# Mutational analysis of a minibinder against histidyl-tRNA synthetase

The target is histidyl-tRNA synthetase from Gilvibacter.

Target sequence, possibly a single domain: MKYTRLTKEQFEALQEEFTRFLATQSITADEWQEIKRSKPEVAEAELDVFSDLVWEGALSAAKYLENASPEQLFCFAVQNELIELIHVKVSPNTADLTTAAGREWLLKNLKDERVVIQRGSKAVSEDRNQQLFGLVRQGAHIVEGSFIDALLKVIN

Starting binder: MSPEERRRMESKIADVERKYGDDPELFERLRRRIVAFFESGGFGPEKFRAAISIARSGSPESFDDRLRIKAEFEQ

Modelled complex:
């Protein structure tokens, strides 16, 4: 596999999509249960391929990732040739950066002495999606980017 | 299909061939699924993003190698 097998909970969230995936070659949901029982190696291959296609689709559309703790925020903006990192650190008891209220405070107080912002960049690798998956494995997650867009507008 | 999407599709077919090529019936089944998936435009990426985030629900996130990650991005 290029990525990782979806968890049971992740598959359940995509059950309609998986049913459509199986149906492209005339496998019904009822026939899927039979395949799992009688041909487990086929079932594992179907699950692995579906999982990789889900990850590939999510990573291909991804433009922003983040990791948040109460005092630190790592924001990744994925551009054509560069991944930009914005690292935000706040002093203890300033704001909880995992919350909407803390993030709203941050956007209004970027010049406060308790806020430290550092920026860096890294070239997009030959396999962009594998590079982004590496960040996900380290603890980042894909986000819509409305917060990161707002942050970039204020600090640029 | 964009050229980038075609390259991703062909790369996935090659991966599946390397793993399952000794079983021609299984390989052809998987190849046809991959082609059909990419020709259909896939599924909405928002549903995929939501699904892959489920494992992180309710758990604090930790960046175990913060210094290493920052160093990769600093010049």
């Amino acid at each position: 596999m290029k990525y990782t097998r979806l968890t049971k909970e992740q598959f359940e969230a995509l059950q309609e999509e998986f049913t459509r995936f199986l149906a492209t070659q005339s496998i019904t949901a009822d026939e899927w249960q039979e395949i799992k029982r009688s041909k487990p190696e086929v079932a594992e291959a179907e699950l692995d391929v579906f999982s990789d296609l889900v990850w590939e689709g999510a990573l291909s559309a991804a433009k922003y990732l983040e990791n948040a703790s109460p005092e630190q925020l790592f924001c990744f903006a994925v551009q054509n040739e560069l991944i930009e990192l914005i690292h935000v650190k706040v002093s203890p008891n300033t704001a909880d950066l995992t919350t909407a209220a803390g993030r709203e405070w941050l956007l209004k107080n970027l010049k406060d002495e308790r806020v430290v912002i550092q920026r860096g960049s890294k070239a997009v690798s030959e396999d962009r999606n594998q590079q982004l998956f590496g960040l996900v494995r380290q603890g980042a997650h894909i986000v819509e980017g409305s917060f990161i867009d707002a942050l970039l507008k204020v600090i640029n | 299909m964009s050229p980038e999407e075609r390259r991703r599709m062909e790369s996935k077919i090659a991966d599946v061939e390397r793993k399952y090529g000794d079983d021609p019936e299984l390989f052809e089944r998987l190849r046809r699924r991959i082609v059909a998936f990419f020709e259909s435009g896939g599924f909405g990426p928002e549903k995929f993003r939501a699904a892959i985030s489920i494992a992180r629900s309710g758990s604090p996130e930790s960046f175990d190698d913060r210094l290493r990650i920052k160093a990769e991005f600093e010049q």

All structures and binding outcomes described here are computed rather than measured.

1. The starting design is the first reference. Mutating its arginine 56 to isoleucine and phenylalanine 73 to glutamate is predicted to impair binding. In a different pose, Ile56 meets target Trp55 and its neighbors, abandoning a hydrogen bond to the target's Gly139 backbone. Glu73 leaves the patch around target Phe76, Ile83 and Leu85, probably because charge suits this hydrophobic surface poorly. Neither mutation is kept.

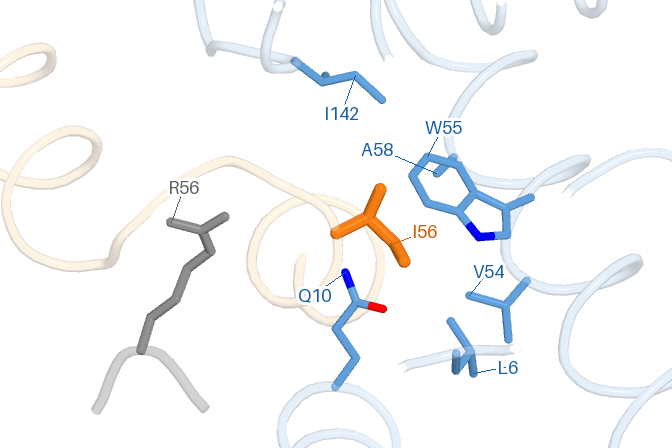
Arginine 56 (gray, overlaid on the new pose) to isoleucine (orange), with target residues including Gln10, Val54 and Trp55 (blue). Only one of the repeated predictions is pictured each time, with dashes for its possible hydrogen bonds; only those that persist from model to model count as bonds in the text.

2. Phenylalanine 48 to leucine with serine 53 to asparagine is predicted to improve binding. Leu48 covers the same target residues as the ring: Leu14, Val54, Gly57 and Ala58. Whereas serine only grazes target Ile142, Asn53 hydrogen-bonds to its backbone and rests against target His141. The longer polar side chain plausibly helps, although either mutation could be responsible. This variant becomes the reference.

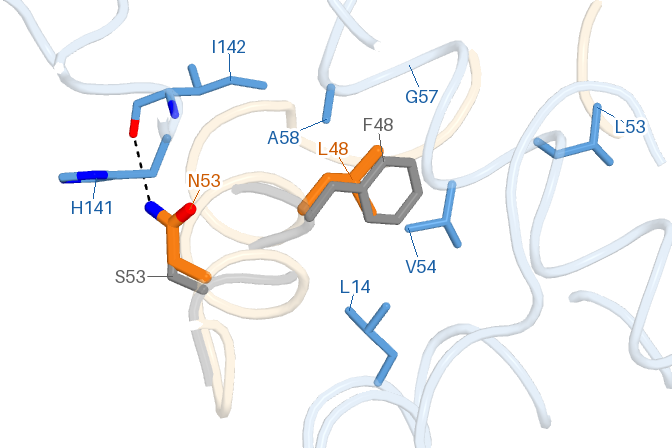
Phenylalanine 48 to leucine and serine 53 to asparagine, with target Leu14, Val54, His141 and Ile142.

3. With leucine 26 to phenylalanine and alanine 36 to leucine, predicted affinity falls sharply. The original residues touch target Val42, Ala45 and Thr24, but neither replacement holds a stable contact. The pose shifts and binder Lys12 loses its salt bridge to target Asp52, suggesting that the added bulk fits poorly. The reference stands.

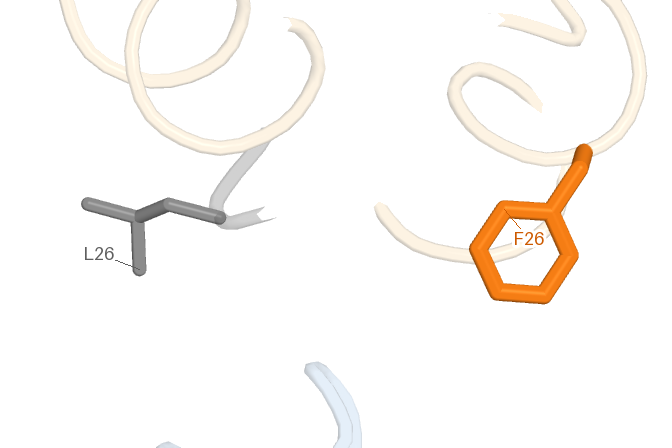
Leucine 26 to phenylalanine, with the old binder overlaid on the new pose.

4. Asparagine 53 to tyrosine with phenylalanine 73 to tyrosine is predicted to be deleterious. Tyr53 still meets target His141 but lacks the hydrogen bond to Ile142. Tyr73 stays in its patch while losing target Leu135 and a backbone hydrogen bond with Ser121. Losses at either site could matter, and both mutations are dropped.

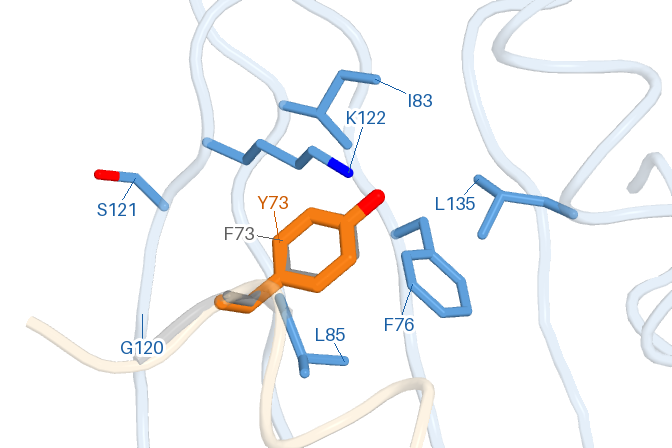
Phenylalanine 73 to tyrosine, with target Phe76, Ile83, Leu85 and Leu135.

5. Changing arginine 33 to tryptophan and phenylalanine 73 to leucine is predicted to impair binding severely. Trp33 retains a hydrogen bond to the target's Phe21 backbone but forfeits arginine's bond to Thr24 and salt bridge with Glu46. Leu73 reaches only target Leu85, apparently too small to span the patch. The reference is unchanged.

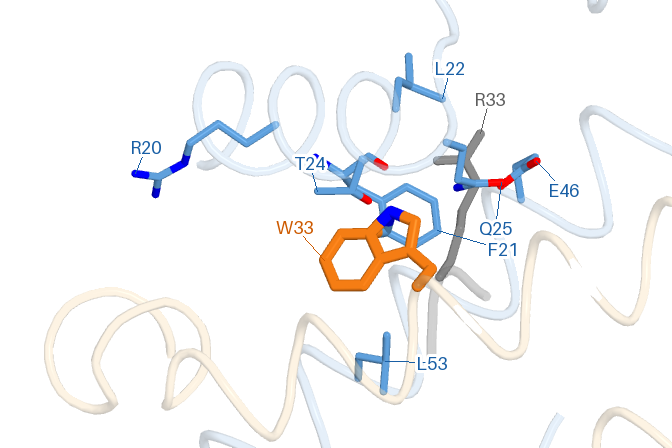
Arginine 33 to tryptophan, with target Phe21, Thr24, Gln25 and Glu46.

6. Predicted affinity rises with arginine 33 to histidine and isoleucine 52 to valine. His33 keeps the bond to the target's Phe21 backbone and replaces the Glu46 salt bridge with a hydrogen bond, so a full charge seems unnecessary. Val52 preserves isoleucine's contacts with target Gln10, Trp55 and Ala58. These similar contacts do not explain the gain. The variant becomes the reference.

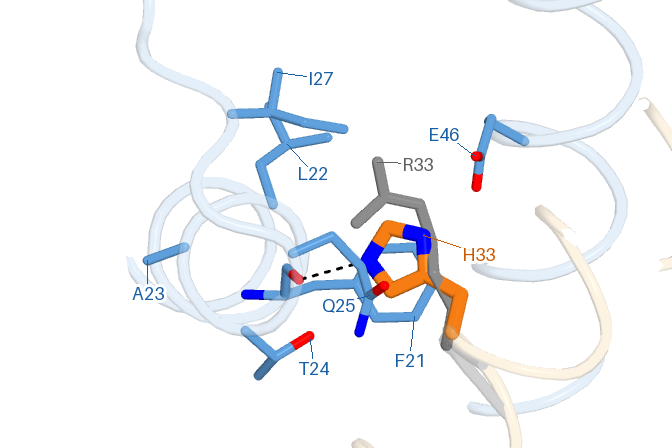
Arginine 33 to histidine, with target Phe21, Leu22, Gln25 and Glu46.

7. Lysine 19 to arginine with phenylalanine 73 to tryptophan is predicted to be neutral. Arg19 turns a marginal contact with target Asp48 into a salt bridge. Trp73 covers the hydrophobic patch but misses target Gly120 and Leu135. The effects may be small or may cancel, and neither mutation is retained.

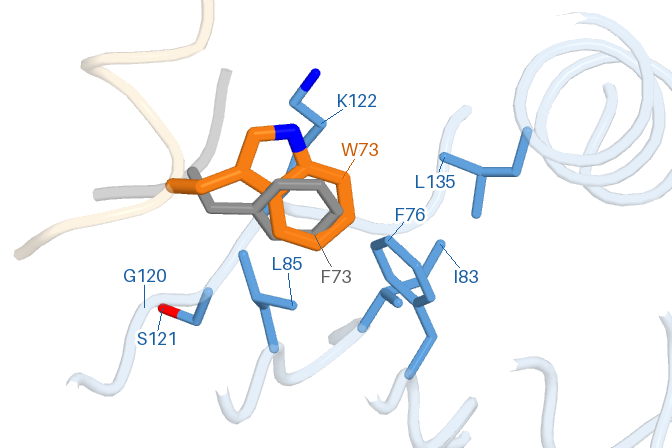
Phenylalanine 73 to tryptophan, with target Phe76, Ile83, Gly120 and Leu135.

8. Pairing lysine 12 to leucine with phenylalanine 73 to tryptophan leaves predicted affinity about the same. Leu12 exchanges the salt bridge with target Asp52 for packing against target Lys2 and Glu56, while Trp73 keeps most of phenylalanine's contacts. That salt bridge appears replaceable. The reference stays.

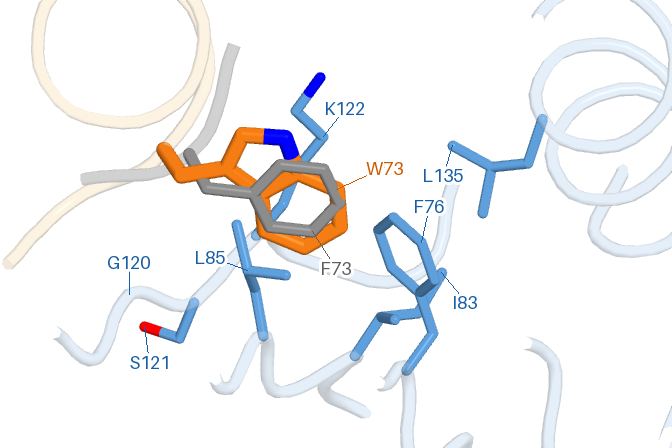
Phenylalanine 73 to tryptophan, with target Phe76, Leu85, Ser121 and Lys122.

9. Lysine 19 to arginine with phenylalanine 43 to tryptophan has little predicted effect. Arg19 now hydrogen-bonds to the target's Met1 backbone. Trp43 adds target Phe21, Leu53 and Val54 to the existing contacts with Glu17 and Phe50, so broader contact need not raise predicted affinity. The variant is set aside.

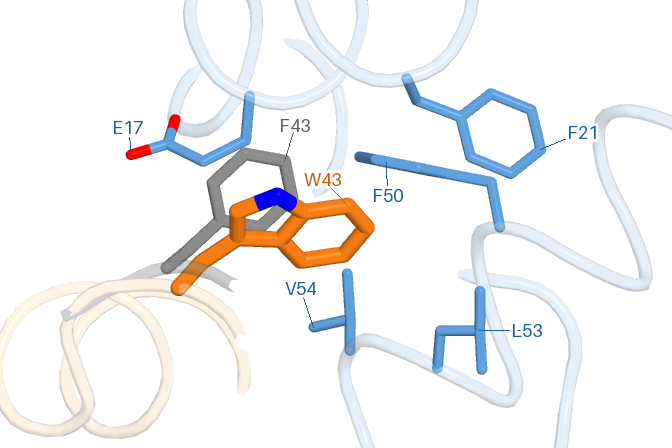
Phenylalanine 43 to tryptophan, with target Glu17, Phe21, Phe50, Leu53 and Val54.

10. Leucine 26 to tryptophan with glutamate 72 to histidine is predicted to be strongly deleterious. Trp26 touches target Val42 but loses Ala45, as does binder Leu30. His72 lacks glutamate's salt bridge to target Lys122 and hydrogen bond to Gln138. As in variant 3, a ring at binder position 26 may be too bulky, though neither variant isolates it. Both mutations are discarded.

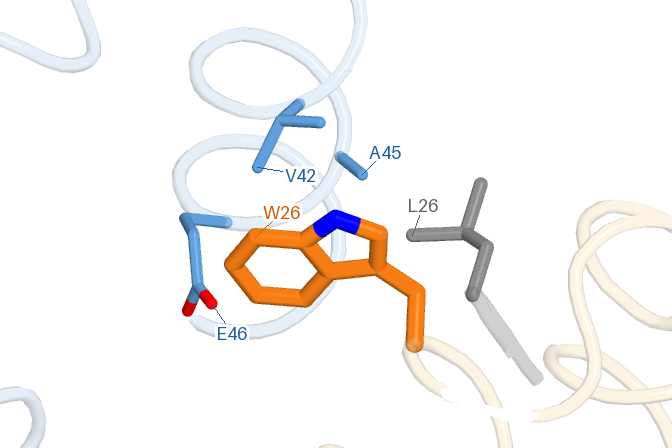
Leucine 26 to tryptophan, with target Val42, Ala45 and Glu46.

11. On mutating phenylalanine 37 to leucine and glutamate 72 to glutamine, predicted affinity falls. Leu37 reaches target Leu53 but no longer Phe21. Gln72 offers target Lys122 a hydrogen bond instead of a salt bridge and releases Gln138. Reduced packing and lost charge pairing are both plausible causes. The reference remains.

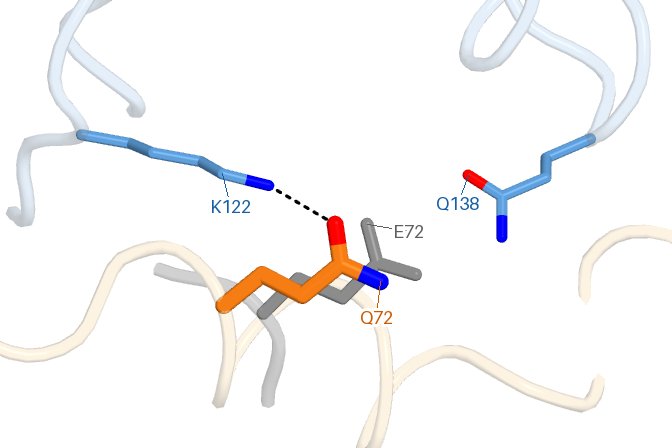
Glutamate 72 to glutamine, with target Lys122 and Gln138.

12. Phenylalanine 43 to isoleucine with arginine 49 to glutamate is predicted to be neutral. Ile43 still lies against target Glu17 and Phe50, suggesting that a ring is optional here. Glu49 keeps target Ile142 but loses Val143 and Glu144, at no evident net cost. Neither mutation is adopted.

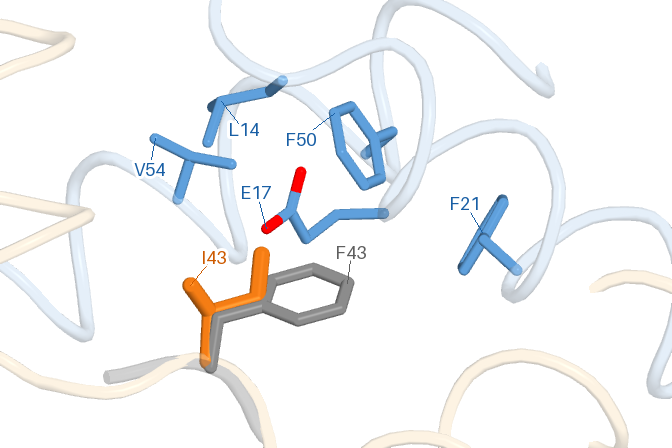
Phenylalanine 43 to isoleucine, with target Glu17, Phe21 and Phe50.

13. Predicted affinity hardly moves with glutamate 74 to proline and glutamine 75 to isoleucine. Pro74 preserves the hydrogen bond with target Ser121, which joins the two backbones and needs no glutamate side chain. Binder residue 75 only brushes the target in either form. The reference is retained.

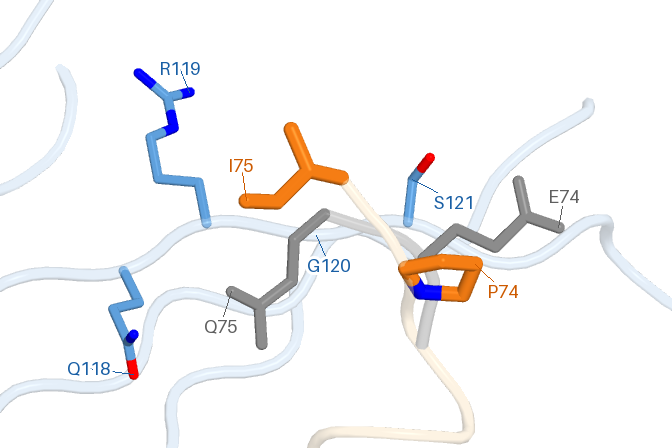
Glutamate 74 to proline and glutamine 75 to isoleucine, with target Gln118 through Ser121.

14. Histidine 33 to leucine with phenylalanine 37 to leucine is predicted to impair binding greatly. The nonpolar Leu33 side chain cannot reproduce histidine's hydrogen bonds to target Phe21 and Glu46. Leu37 touches target Phe21 but loses Leu53, again seeming too small to bridge both. The variant is rejected.

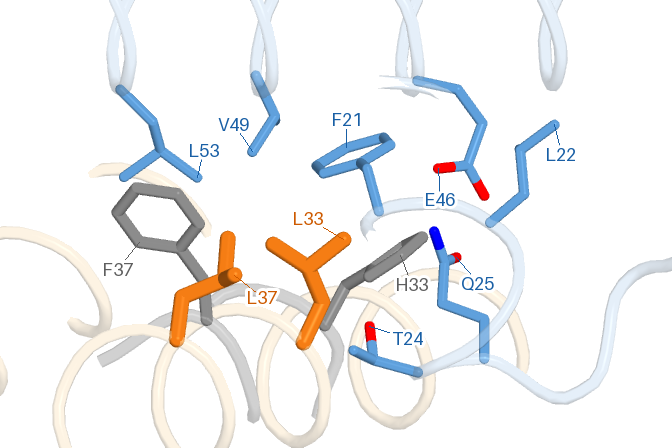
Histidine 33 and phenylalanine 37 to leucine, with target Phe21, Glu46 and Leu53.

15. Arginine 66 to tyrosine with glutamate 74 to phenylalanine leaves predicted binding essentially unchanged. Tyr66 rests on target Phe74, as arginine does. The binder's new Phe74 trades the backbone bond with target Ser121 for packing around target Leu85 and His87, perhaps an even exchange. The reference holds.

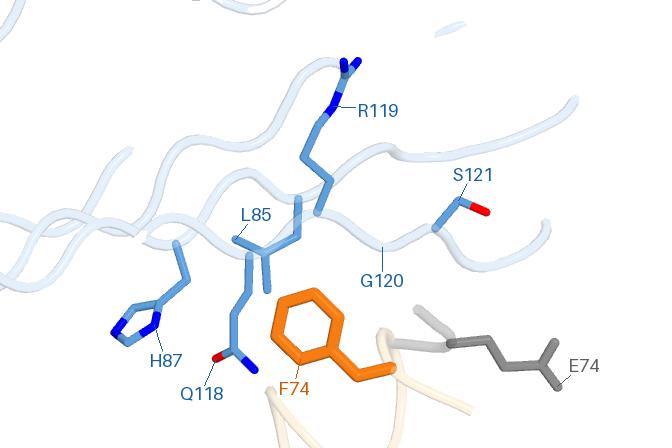
Glutamate 74 to phenylalanine, with target Leu85, His87 and Gln118 through Ser121.

16. Combining arginine 66 to lysine with phenylalanine 73 to tyrosine is predicted to be neutral. Lys66 maintains contact with target Phe74, and Tyr73 keeps its target neighbors except Leu135. This tolerance suggests that losing binder Asn53 is the larger problem in variant 4, although the backgrounds differ. Neither mutation is carried forward.

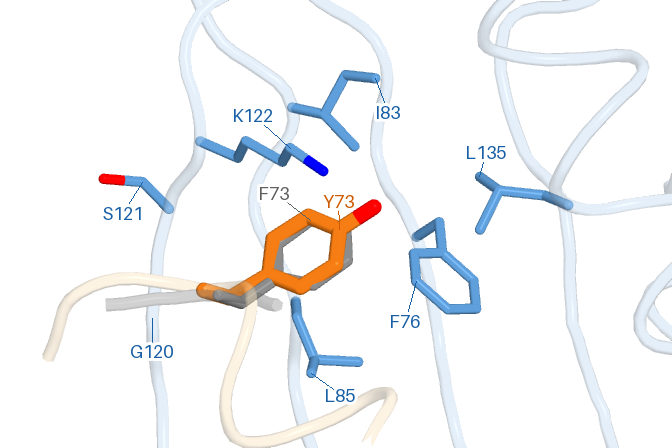
Phenylalanine 73 to tyrosine, with target Phe76, Ile83, Leu85 and Leu135.

17. With leucine 30 to asparagine and histidine 33 to methionine, predicted affinity falls steeply. Polar Asn30 keeps target Val49 but loses Ala45 and Glu46. Met33 packs in histidine's place without its hydrogen bonds to target Phe21 and Glu46. Either loss may contribute, and the reference is kept.

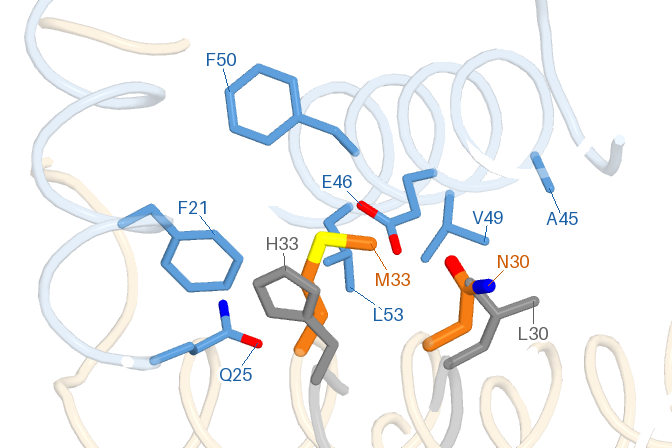
Leucine 30 to asparagine and histidine 33 to methionine, with target Phe21, Ala45, Glu46 and Val49.

The best design is variant 6, predicted to bind far better than the start, with a confidently modelled interface. It carries arginine 33 to histidine, phenylalanine 48 to leucine, isoleucine 52 to valine and serine 53 to asparagine.

Final binder: MSPEERRRMESKIADVERKYGDDPELFERLRRHIVAFFESGGFGPEKLRAAVNIARSGSPESFDDRLRIKAEFEQ

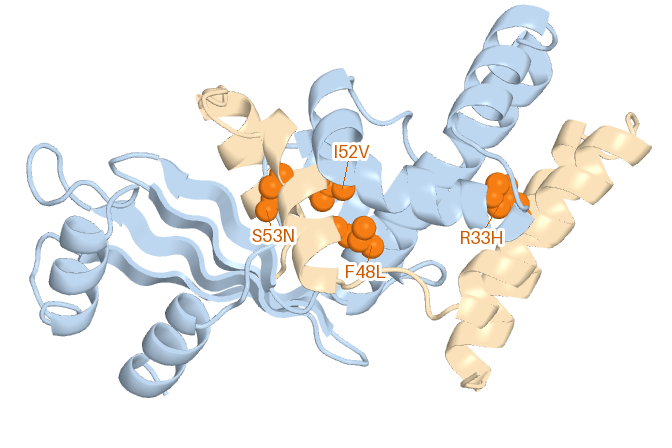
The final complex, with the target pale blue, the binder pale orange and mutated side chains as orange spheres.

Because the mutations come in pairs, preferences at single positions are inferences. Against the target's helices, the predictions favor leucines at binder positions 26 and 30, covering target Val42, Ala45 and Val49, and a phenylalanine at 37, spanning target Phe21 and Leu53. Binder position 33 suits a hydrogen-bonding residue such as histidine that reaches both the target's Phe21 backbone and Glu46. Aliphatic residues suffice at binder positions 48 and 52, while asparagine at 53 engages the target's Ile142 backbone.

Against the target's strands, the predictions favor an aromatic residue at binder position 73, over target Phe76, Ile83 and Leu85, and glutamate at 72, paired with target Lys122. Binder positions 12, 19, 43, 49, 66, 74 and 75 accept the tested mutations without predicted gain. The changes to avoid in the binder, according to the predictions, are rings at 26, a small polar residue at 30, tryptophan or nonpolar residues at 33, leucine at 37, tyrosine at 53, and loss of the charge at 72 or the ring at 73.